Mutating a nanobody against a bacterial DUF4258 domain-containing protein

The target, a bacterial DUF4258 domain-containing protein, had the sequence: MKCSQYFLSTRQRPDRQAIALEWIEEVVDHPEHRLHQSDGRLRLWARVPQAEGRWLRVVLLEDGETVHNAFFDRSFRP

The starting nanobody had the sequence: QVQLVESGGGLVQAGGSLRLSCAVSGRTLSTFIMGWFRQAPGKEREFVAGINLNGSSTYVADSAKGRFTISRDNAKNSVYLQMDSLKPEDTALYYCAALDTPGLRGIRNPSRYDYWGQGTQVTVSS

Here is the predicted structure of the unmutated complex.
């Protein structure tokens, strides 16, 4: 899994440490919702069964490959 | 309806070159991870090469490294496979395939791909 420096640095936060890398890979492989940002990045969402069905947002850089951010998105309404 | 049409196959002597093309219609190419697969008689379909959404990363099977190059032109909605230093063991039906997800974990796995072309035959004589 290719990661940005921002992702690696923010992963130390307590709320980010609870997010398994496998969950991020699953969202990237099987997103339930997708959005292209105006800056070329991709936002992906899927529910995580292991985390009580919460929506996990994953942000990819414009290559569609490098994980830039991942967090549970309390504001997402599909 | 997404359609993939391969072209550029043919008969070539060992050591020669071919360039395969895959024209994609029905949707914009930029939404797909794209792959090339091949199938020789009596064998399973196998991964040859794959390319991420914008073409910045490519993946090539060990048997083809240094000889095959995948590329994409999203403006022309087309994907290419340049095959150099061809060997008789490269003889196969070559397929273009589209994976409708940004995730790269399944790029080598033919069962993960959503759309397939009909294939173009490559035959390498010794």
């Amino acid at each position: 899994m290719k990661c940005s420096q921002y992702f690696l640095s923010t992963r130390q936060r307590p709320d980010r440490q609870a997010i398994a890398l496998e969950w991020i890979e699953e969202v990237v492989d099987h997103p339930e919702h997708r959005l292209h940002q105006s800056d070329g990045r991709l936002r992906l969402w899927a529910r995580v069964p292991q985390a009580e069905g919460r929506w996990l947002r994953v942000v990819l850089l414009e290559d569609g490959e490098t994980v830039h951010n991942a967090f549970f998105d309390r504001s997402f309404r599909p | 309806q997404v359609q993939l049409v391969e072209s550029g196959g043919g008969l070539v002597q060992a050591g020669g070159s071919l360039r395969l093309s895959c024209a994609v219609s029905g949707r914009t190419l930029s939404t797909f991870i794209m792959g090339w697969f091949r199938q020789a008689p009596g064998k399973e379909r196998e991964f040859v090469a794959g390319i991420n959404l914008n073409g910045s990363s490519t993946y090539v099977a060990d048997s083809a490294k240094g000889r095959f190059t995948i590329s994409r032109d999203n403006a022309k909605n087309s994907v290419y496979l340049q095959m150099d230093s061809l060997k008789p063991e490269d003889t196969a039906l070559y397929y273009c395939a589209a994976l409708d997800t940004p995730g790269l974990r399944g790029i080598r796995n033919p069962s993960r791909y959503d759309y397939w072309g009909q294939g173009t035959q490559v035959t390498v004589s010794s």

The site comprised an acidic helix bearing Glu25, Glu26, Val28 and Asp29, strands bearing Arg34, Leu44 and Leu60, and a loop containing Asp63, Gly64 and Glu65. The binder's CDR3 met mainly the helix and strands, while CDR2 met the loop. Residues are numbered sequentially along each chain, not by an antibody scheme. None of these binders was made or assayed, and all structures and outcomes were computed.

The first trial, D100S, replaced the binder's CDR3 Asp100, which formed a salt bridge with target Arg34. The variant's predicted binding paralleled that of the starting design, which remained the running best. Ser100 made a backbone hydrogen bond to Arg34, and binder Leu53 gained contact with target Asp63, while binder Thr101 lost its hydrogen bonds. These changes may have offset one another.

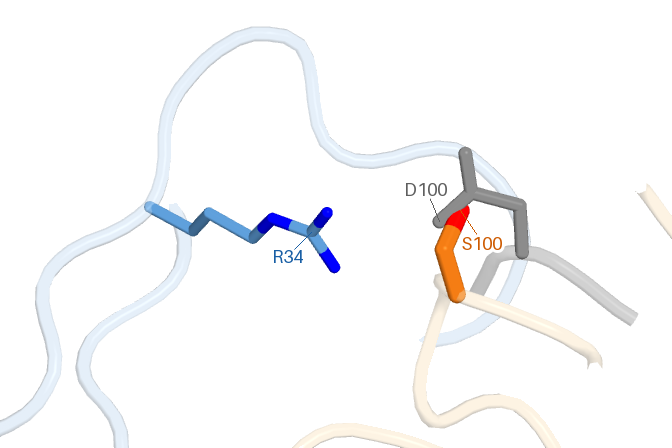
D100S beside target Arg34, with the old side chain in gray, the new one in orange and target residues in blue. In every panel, a dashed line is a polar contact in that particular model; a bond that most other predictions lack is treated as absent in the text.

D100Q exchanged the same salt-bridging aspartate for a longer, neutral amide. The complex showed essentially unchanged predicted binding, and Asp100 stayed. No reliable pose emerged, but both results suggested that the charge contributed little in this background.

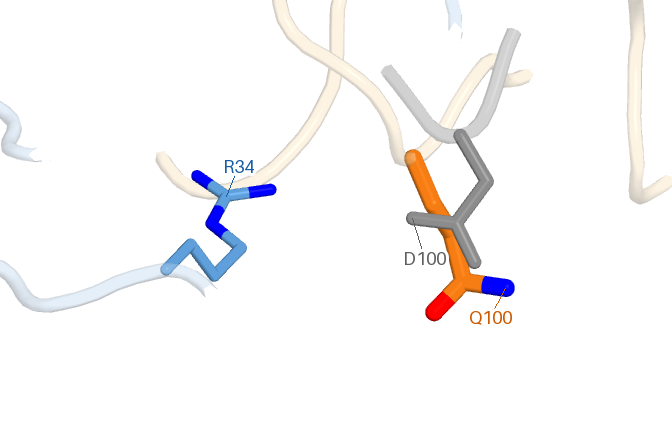
D100Q beside target Arg34.

S56G removed the side chain of the binder's CDR2 Ser56, which only grazed target Asp63. This presumably made the binder inferior to the running best, and it was dropped. The variant could not be placed confidently. So faint a contact did not explain the loss, although glycine may have loosened the loop.

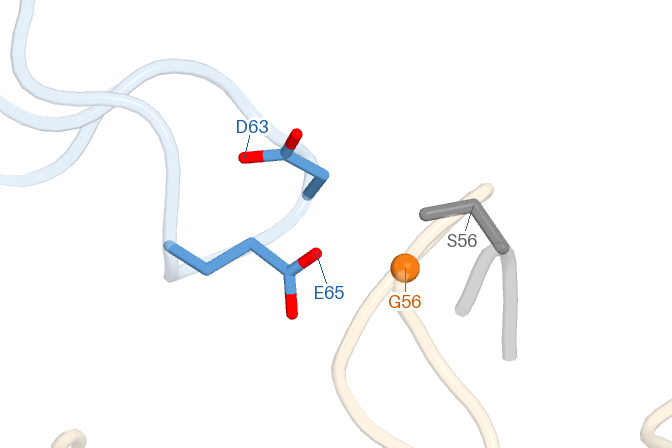
S56G near target Asp63 and Glu65.

D100W+T101A changed both the Arg34 partner and its CDR3 neighbor Thr101, which hydrogen-bonded to the backbone of target Val28 and Asp29. Predicted affinity improved greatly, and the pair became the running best. Trp100 packed against target Pro31 and Arg34 and made a backbone hydrogen bond to the latter, while Ala101 also rested on Pro31. Binder Thr31 and Arg112 gained hydrogen bonds to target Arg34 and Asp29, respectively, and binder Tyr59 lost its bond to Glu65. Nonpolar packing around the proline may have helped, but this trial could not separate the mutations.

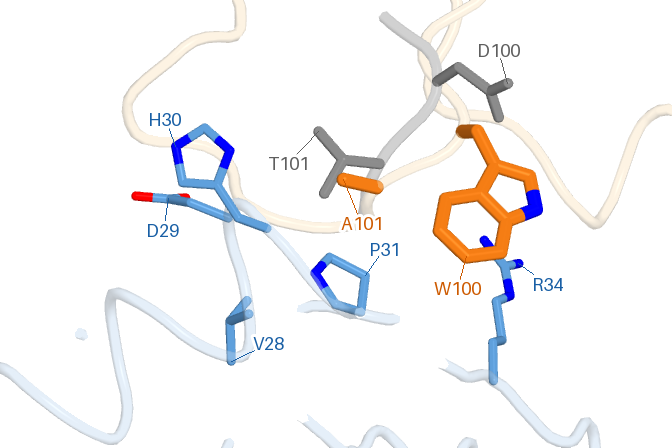
D100W+T101A with target Val28, Asp29, His30, Pro31 and Arg34.

A101R put a long cation in place of the alanine lying on target Pro31. Against the running best, modelled binding was far weaker, so alanine was kept. Arg101 still touched Pro31, but binder Trp100 no longer did, and binder Arg105 lost its salt bridges to target Glu22 and Glu26. Although Leu53 gained contact with the target loop, the added bulk probably displaced CDR3.

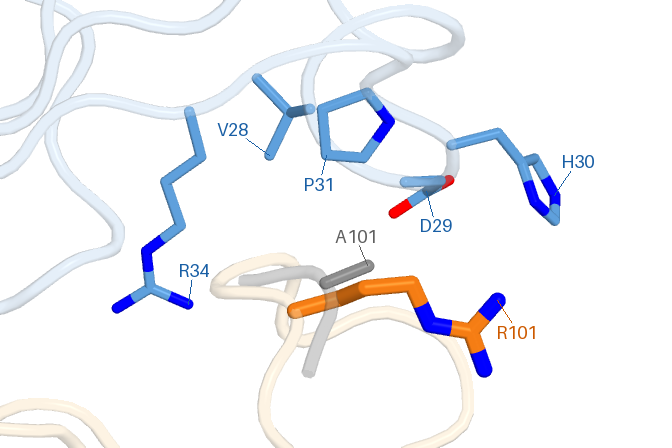
A101R with target Val28, Asp29, His30, Pro31 and Arg34.

S30E+G103R altered the binder's CDR1 Ser30, at the fringe of target Arg34, and CDR3 Gly103, whose backbone hydrogen-bonded to that of target Val28. The variant was predicted to underperform the running best by a wide margin and was discarded. Its pose was uncertain. A backbone approaching so closely may leave no room for arginine, though S30E could also have contributed.

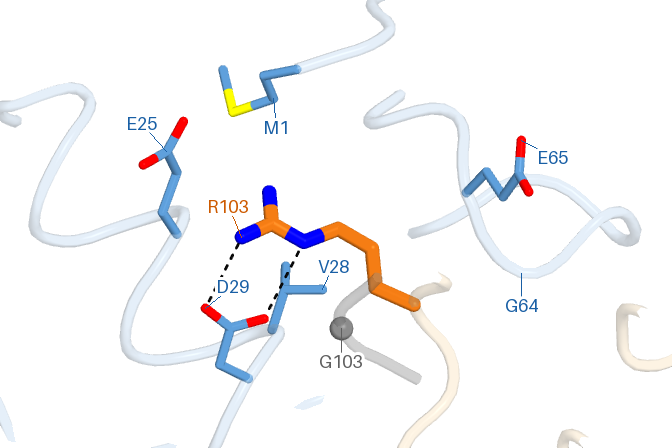
G103R among target Met1, Glu25, Val28, Asp29, Gly64 and Glu65.

N54D+S56I+P102I changed binder Asn54, which lay against target Asp63, the peripheral Ser56, and CDR3 Pro102, which nestled among target Val28, Pro31, Leu42, Leu44 and Leu60. The complex showed severely impaired predicted binding, and none of the mutations was kept. Without a dependable pose, repulsion between Asp54 and Asp63 and loss of proline's compact, rigid ring were both plausible causes.

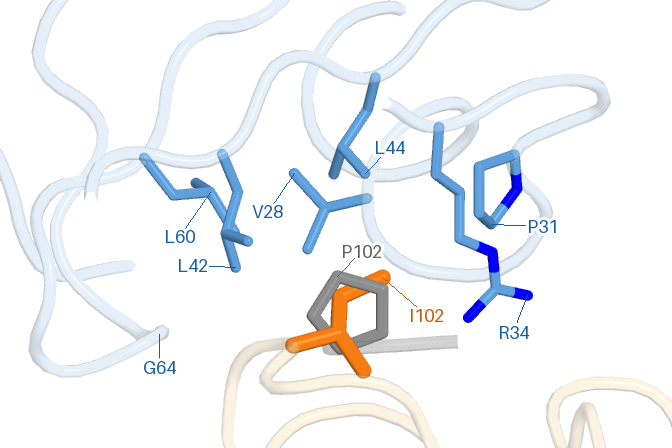
P102I among target Val28, Pro31, Arg34, Leu42, Leu44, Leu60 and Gly64.

L53Y+N54Y+R105D replaced binder Leu53 and Asn54, which contacted target Gly64 and Asp63, and CDR3 Arg105, which formed salt bridges with target Glu22, Glu25, Glu26 and Asp29. This presumably left the binder far inferior to the running best, which stood. No convincing pose was found. An aspartate facing this acidic cluster would be expected to be repelled, but the tyrosines might also have crowded the target loop.

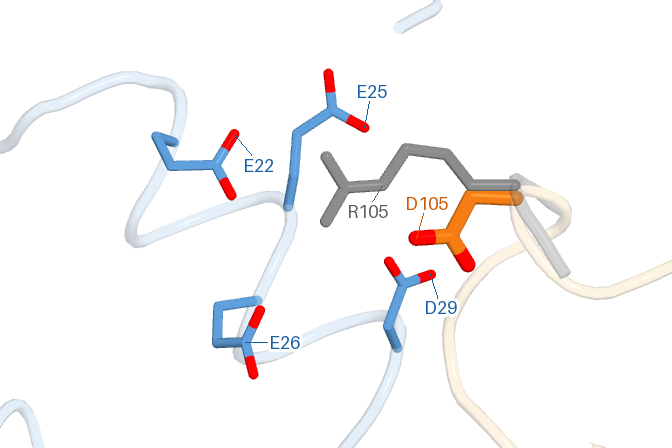
R105D, laid onto the earlier design's pose, with target Glu22, Glu25, Glu26 and Asp29.

I33V shortened the binder's CDR1 Ile33, which had no persistent contact with the target. Predicted affinity improved, and the variant became the running best. Val33 made no steady contact either, so any effect was probably indirect, perhaps through packing of the binder's own loops.

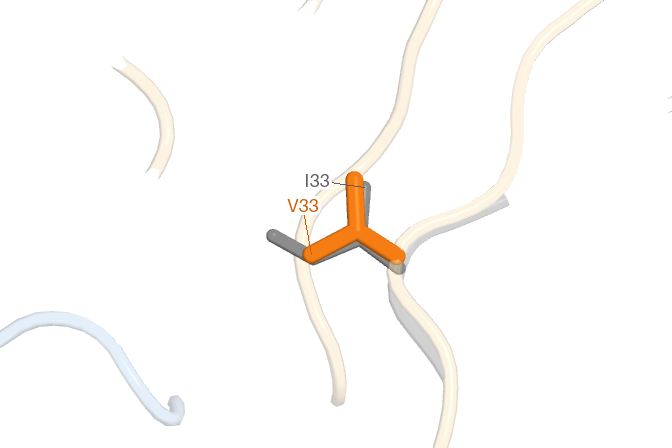
I33V, with no target residue close enough to be drawn.

Y59K+G103S+R112L changed binder Tyr59, which brushed target Glu65, Gly103, bonded to target Val28, and CDR3 Arg112, which hydrogen-bonded to the backbone of target Asp29 and lay against His30. Computed binding was much weaker than for the running best, and the set was rejected. The pose was unresolved. Even serine may have been too large at position 103, although leucine also lacks the side-chain donors of Arg112.

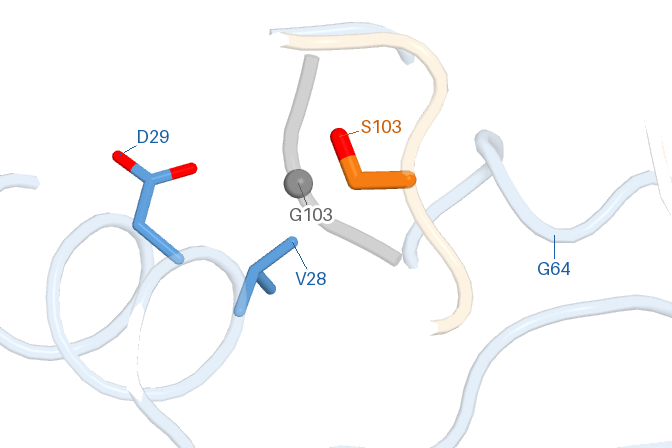
G103S with target Val28, Asp29 and Gly64.

W100D restored the original aspartate in place of the tryptophan lying against target Pro31 and Arg34. The variant was predicted to outperform the running best and replaced it. The salt bridge to Arg34 returned and binder Pro102 gained packing on Val28, while binder Arg112 lost contact with His30. Tryptophan was thus dispensable, which pointed to T101A as the likely source of the earlier gain, though I33V had since changed the background.

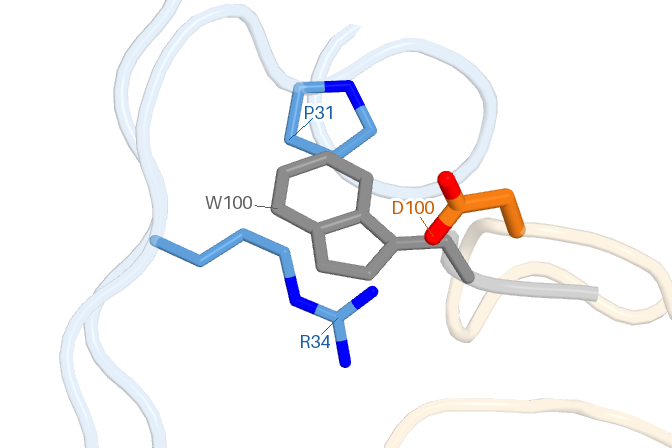
W100D beside target Pro31 and Arg34.

R105H replaced the arginine that now paired with target Glu22, Glu26 and Asp29 and lay along Glu25. The complex showed impaired predicted binding, so arginine stayed. His105 made only marginal contact with Asp29, and new contacts from binder Asn52 and Pro102 to the target loop did not compensate. Shorter and mostly neutral, histidine probably lacked both the reach and the charge for this helix.

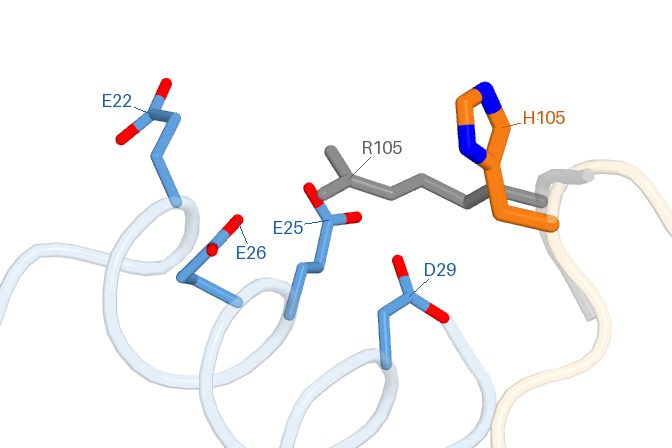
R105H facing target Glu22, Glu25, Glu26 and Asp29.

S57R lengthened the binder's CDR2 Ser57, which hydrogen-bonded to target Glu65. This presumably made the binder inferior to the running best, and serine was retained. Arg57 packed against Glu65 and formed a salt bridge with it, but binder Asn52 lost its own hydrogen bond to that glutamate. The new ion pair apparently did not repay the disruption of the shorter polar contacts.

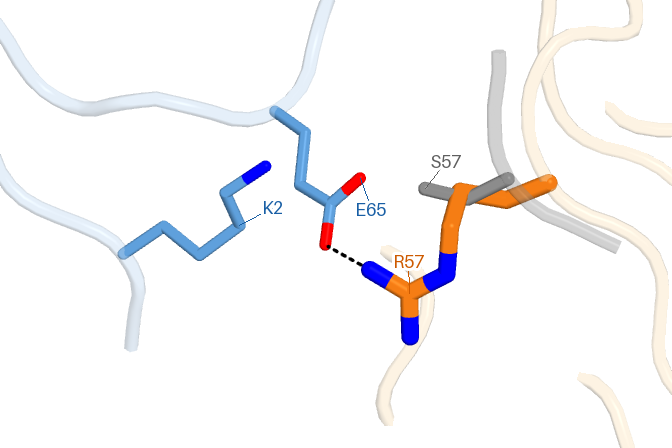
S57R near target Lys2 and Glu65.

N54S+Y59F+N109D changed binder Asn54, resting on target Asp63, Tyr59, at the edge of target Glu65, and CDR3 Asn109, which had no lasting target contact. Predicted affinity rose, and all three mutations entered the running best. Ser54 kept the packing on Asp63 and added a hydrogen bond to its backbone, whereas Phe59 and Asp109 made no steady contacts. That bond offered a possible explanation, but no mutation was tried alone.

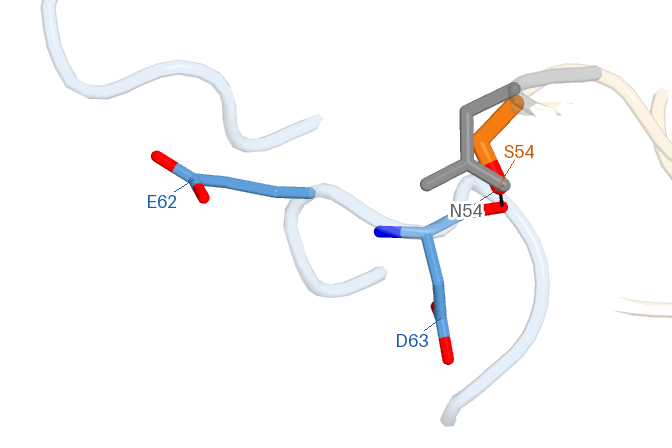
N54S beside target Glu62 and Asp63.

P102V+R112S replaced the binder's proline in the hydrophobic patch and its arginine contacting target Asp29 and His30. Modelled binding was far weaker than for the running best, and both were dropped. No trustworthy pose was obtained. As with isoleucine, a branched hydrophobic side chain may have been a poor substitute for the ring, but the loss of Arg112 confounded this reading.

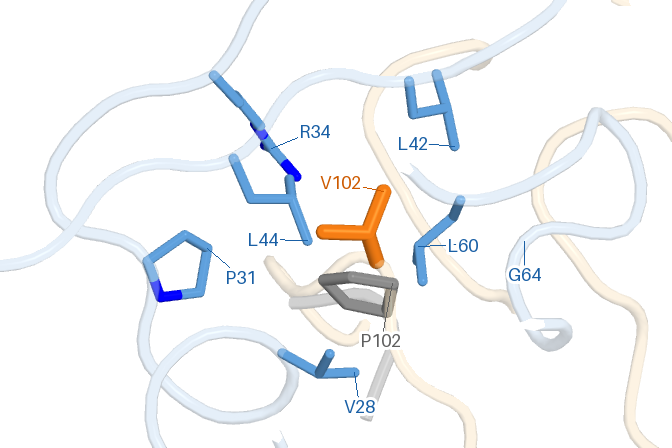
P102V among target Val28, Pro31, Arg34, Leu42, Leu44, Leu60 and Gly64.

T31N+S56R+L104I altered binder Thr31, which made a backbone hydrogen bond to target Arg34, Ser56, which skimmed target Asp63 and Glu65, and CDR3 Leu104, which packed against Glu65. The variant was predicted to fall far short of the running best and was set aside. Its placement was uncertain, leaving the cause open, although crowding by Arg56 or altered branching at position 104 could have disturbed the contacts around Glu65.

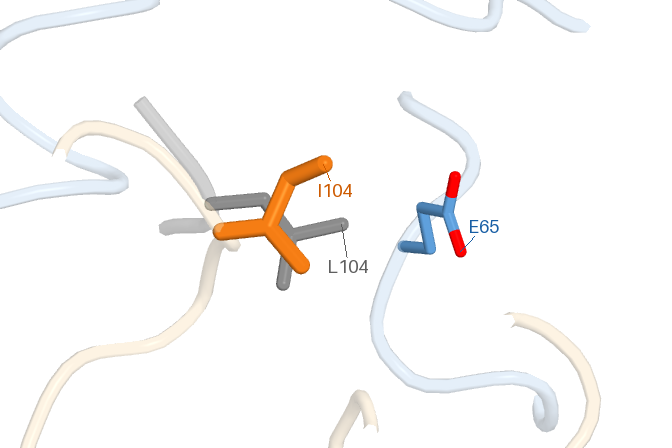
L104I, laid onto the earlier design's pose, beside target Glu65.

The best design overall carried I33V+N54S+Y59F+T101A+N109D. It had a confidently modelled interface and was predicted to bind far better than the start. Its sequence was: QVQLVESGGGLVQAGGSLRLSCAVSGRTLSTFVMGWFRQAPGKEREFVAGINLSGSSTFVADSAKGRFTISRDNAKNSVYLQMDSLKPEDTALYYCAALDAPGLRGIRDPSRYDYWGQGTQVTVSS

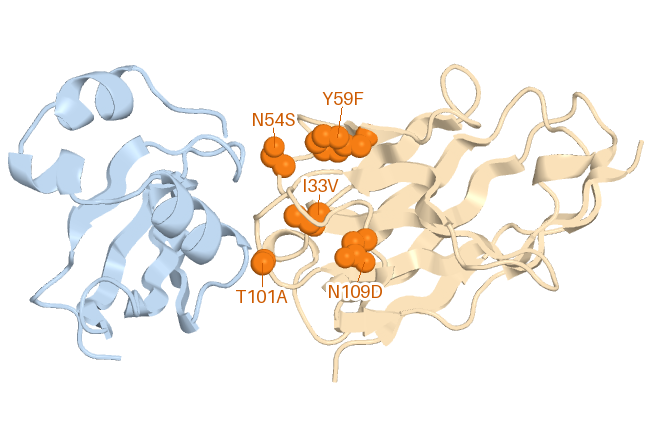
The final complex, with the target in pale blue, the binder in pale orange and side chains that differ from the start as orange spheres.

Overall, the predictions favored a compact CDR3 tip followed by a long cation. Binder Ala101 lay on target Pro31, Pro102 occupied the patch around Val28, Leu42, Leu44 and Leu60, Gly103 bonded to the Val28 backbone, and Arg105 spanned the acidic helix. Binder Arg112 and Thr31 added hydrogen bonds to target Asp29 and Arg34. At the target's Asp63–Glu65 loop, the predictions favored small polar side chains at binder positions 52, 54 and 57, with Leu53 and Leu104 supplying packing. Away from the contacts, valine was preferred to isoleucine at 33. Position 100 was tolerant: aspartate was preferred to tryptophan, but its salt bridge was not among the final modelled contacts. The predictions disfavored arginine at 57 or 101, glycine at 56 and histidine at 105. They also argued against an acid at 105 or replacing Pro102, Gly103 or Arg112, though less firmly, since those changes were tried only in combination.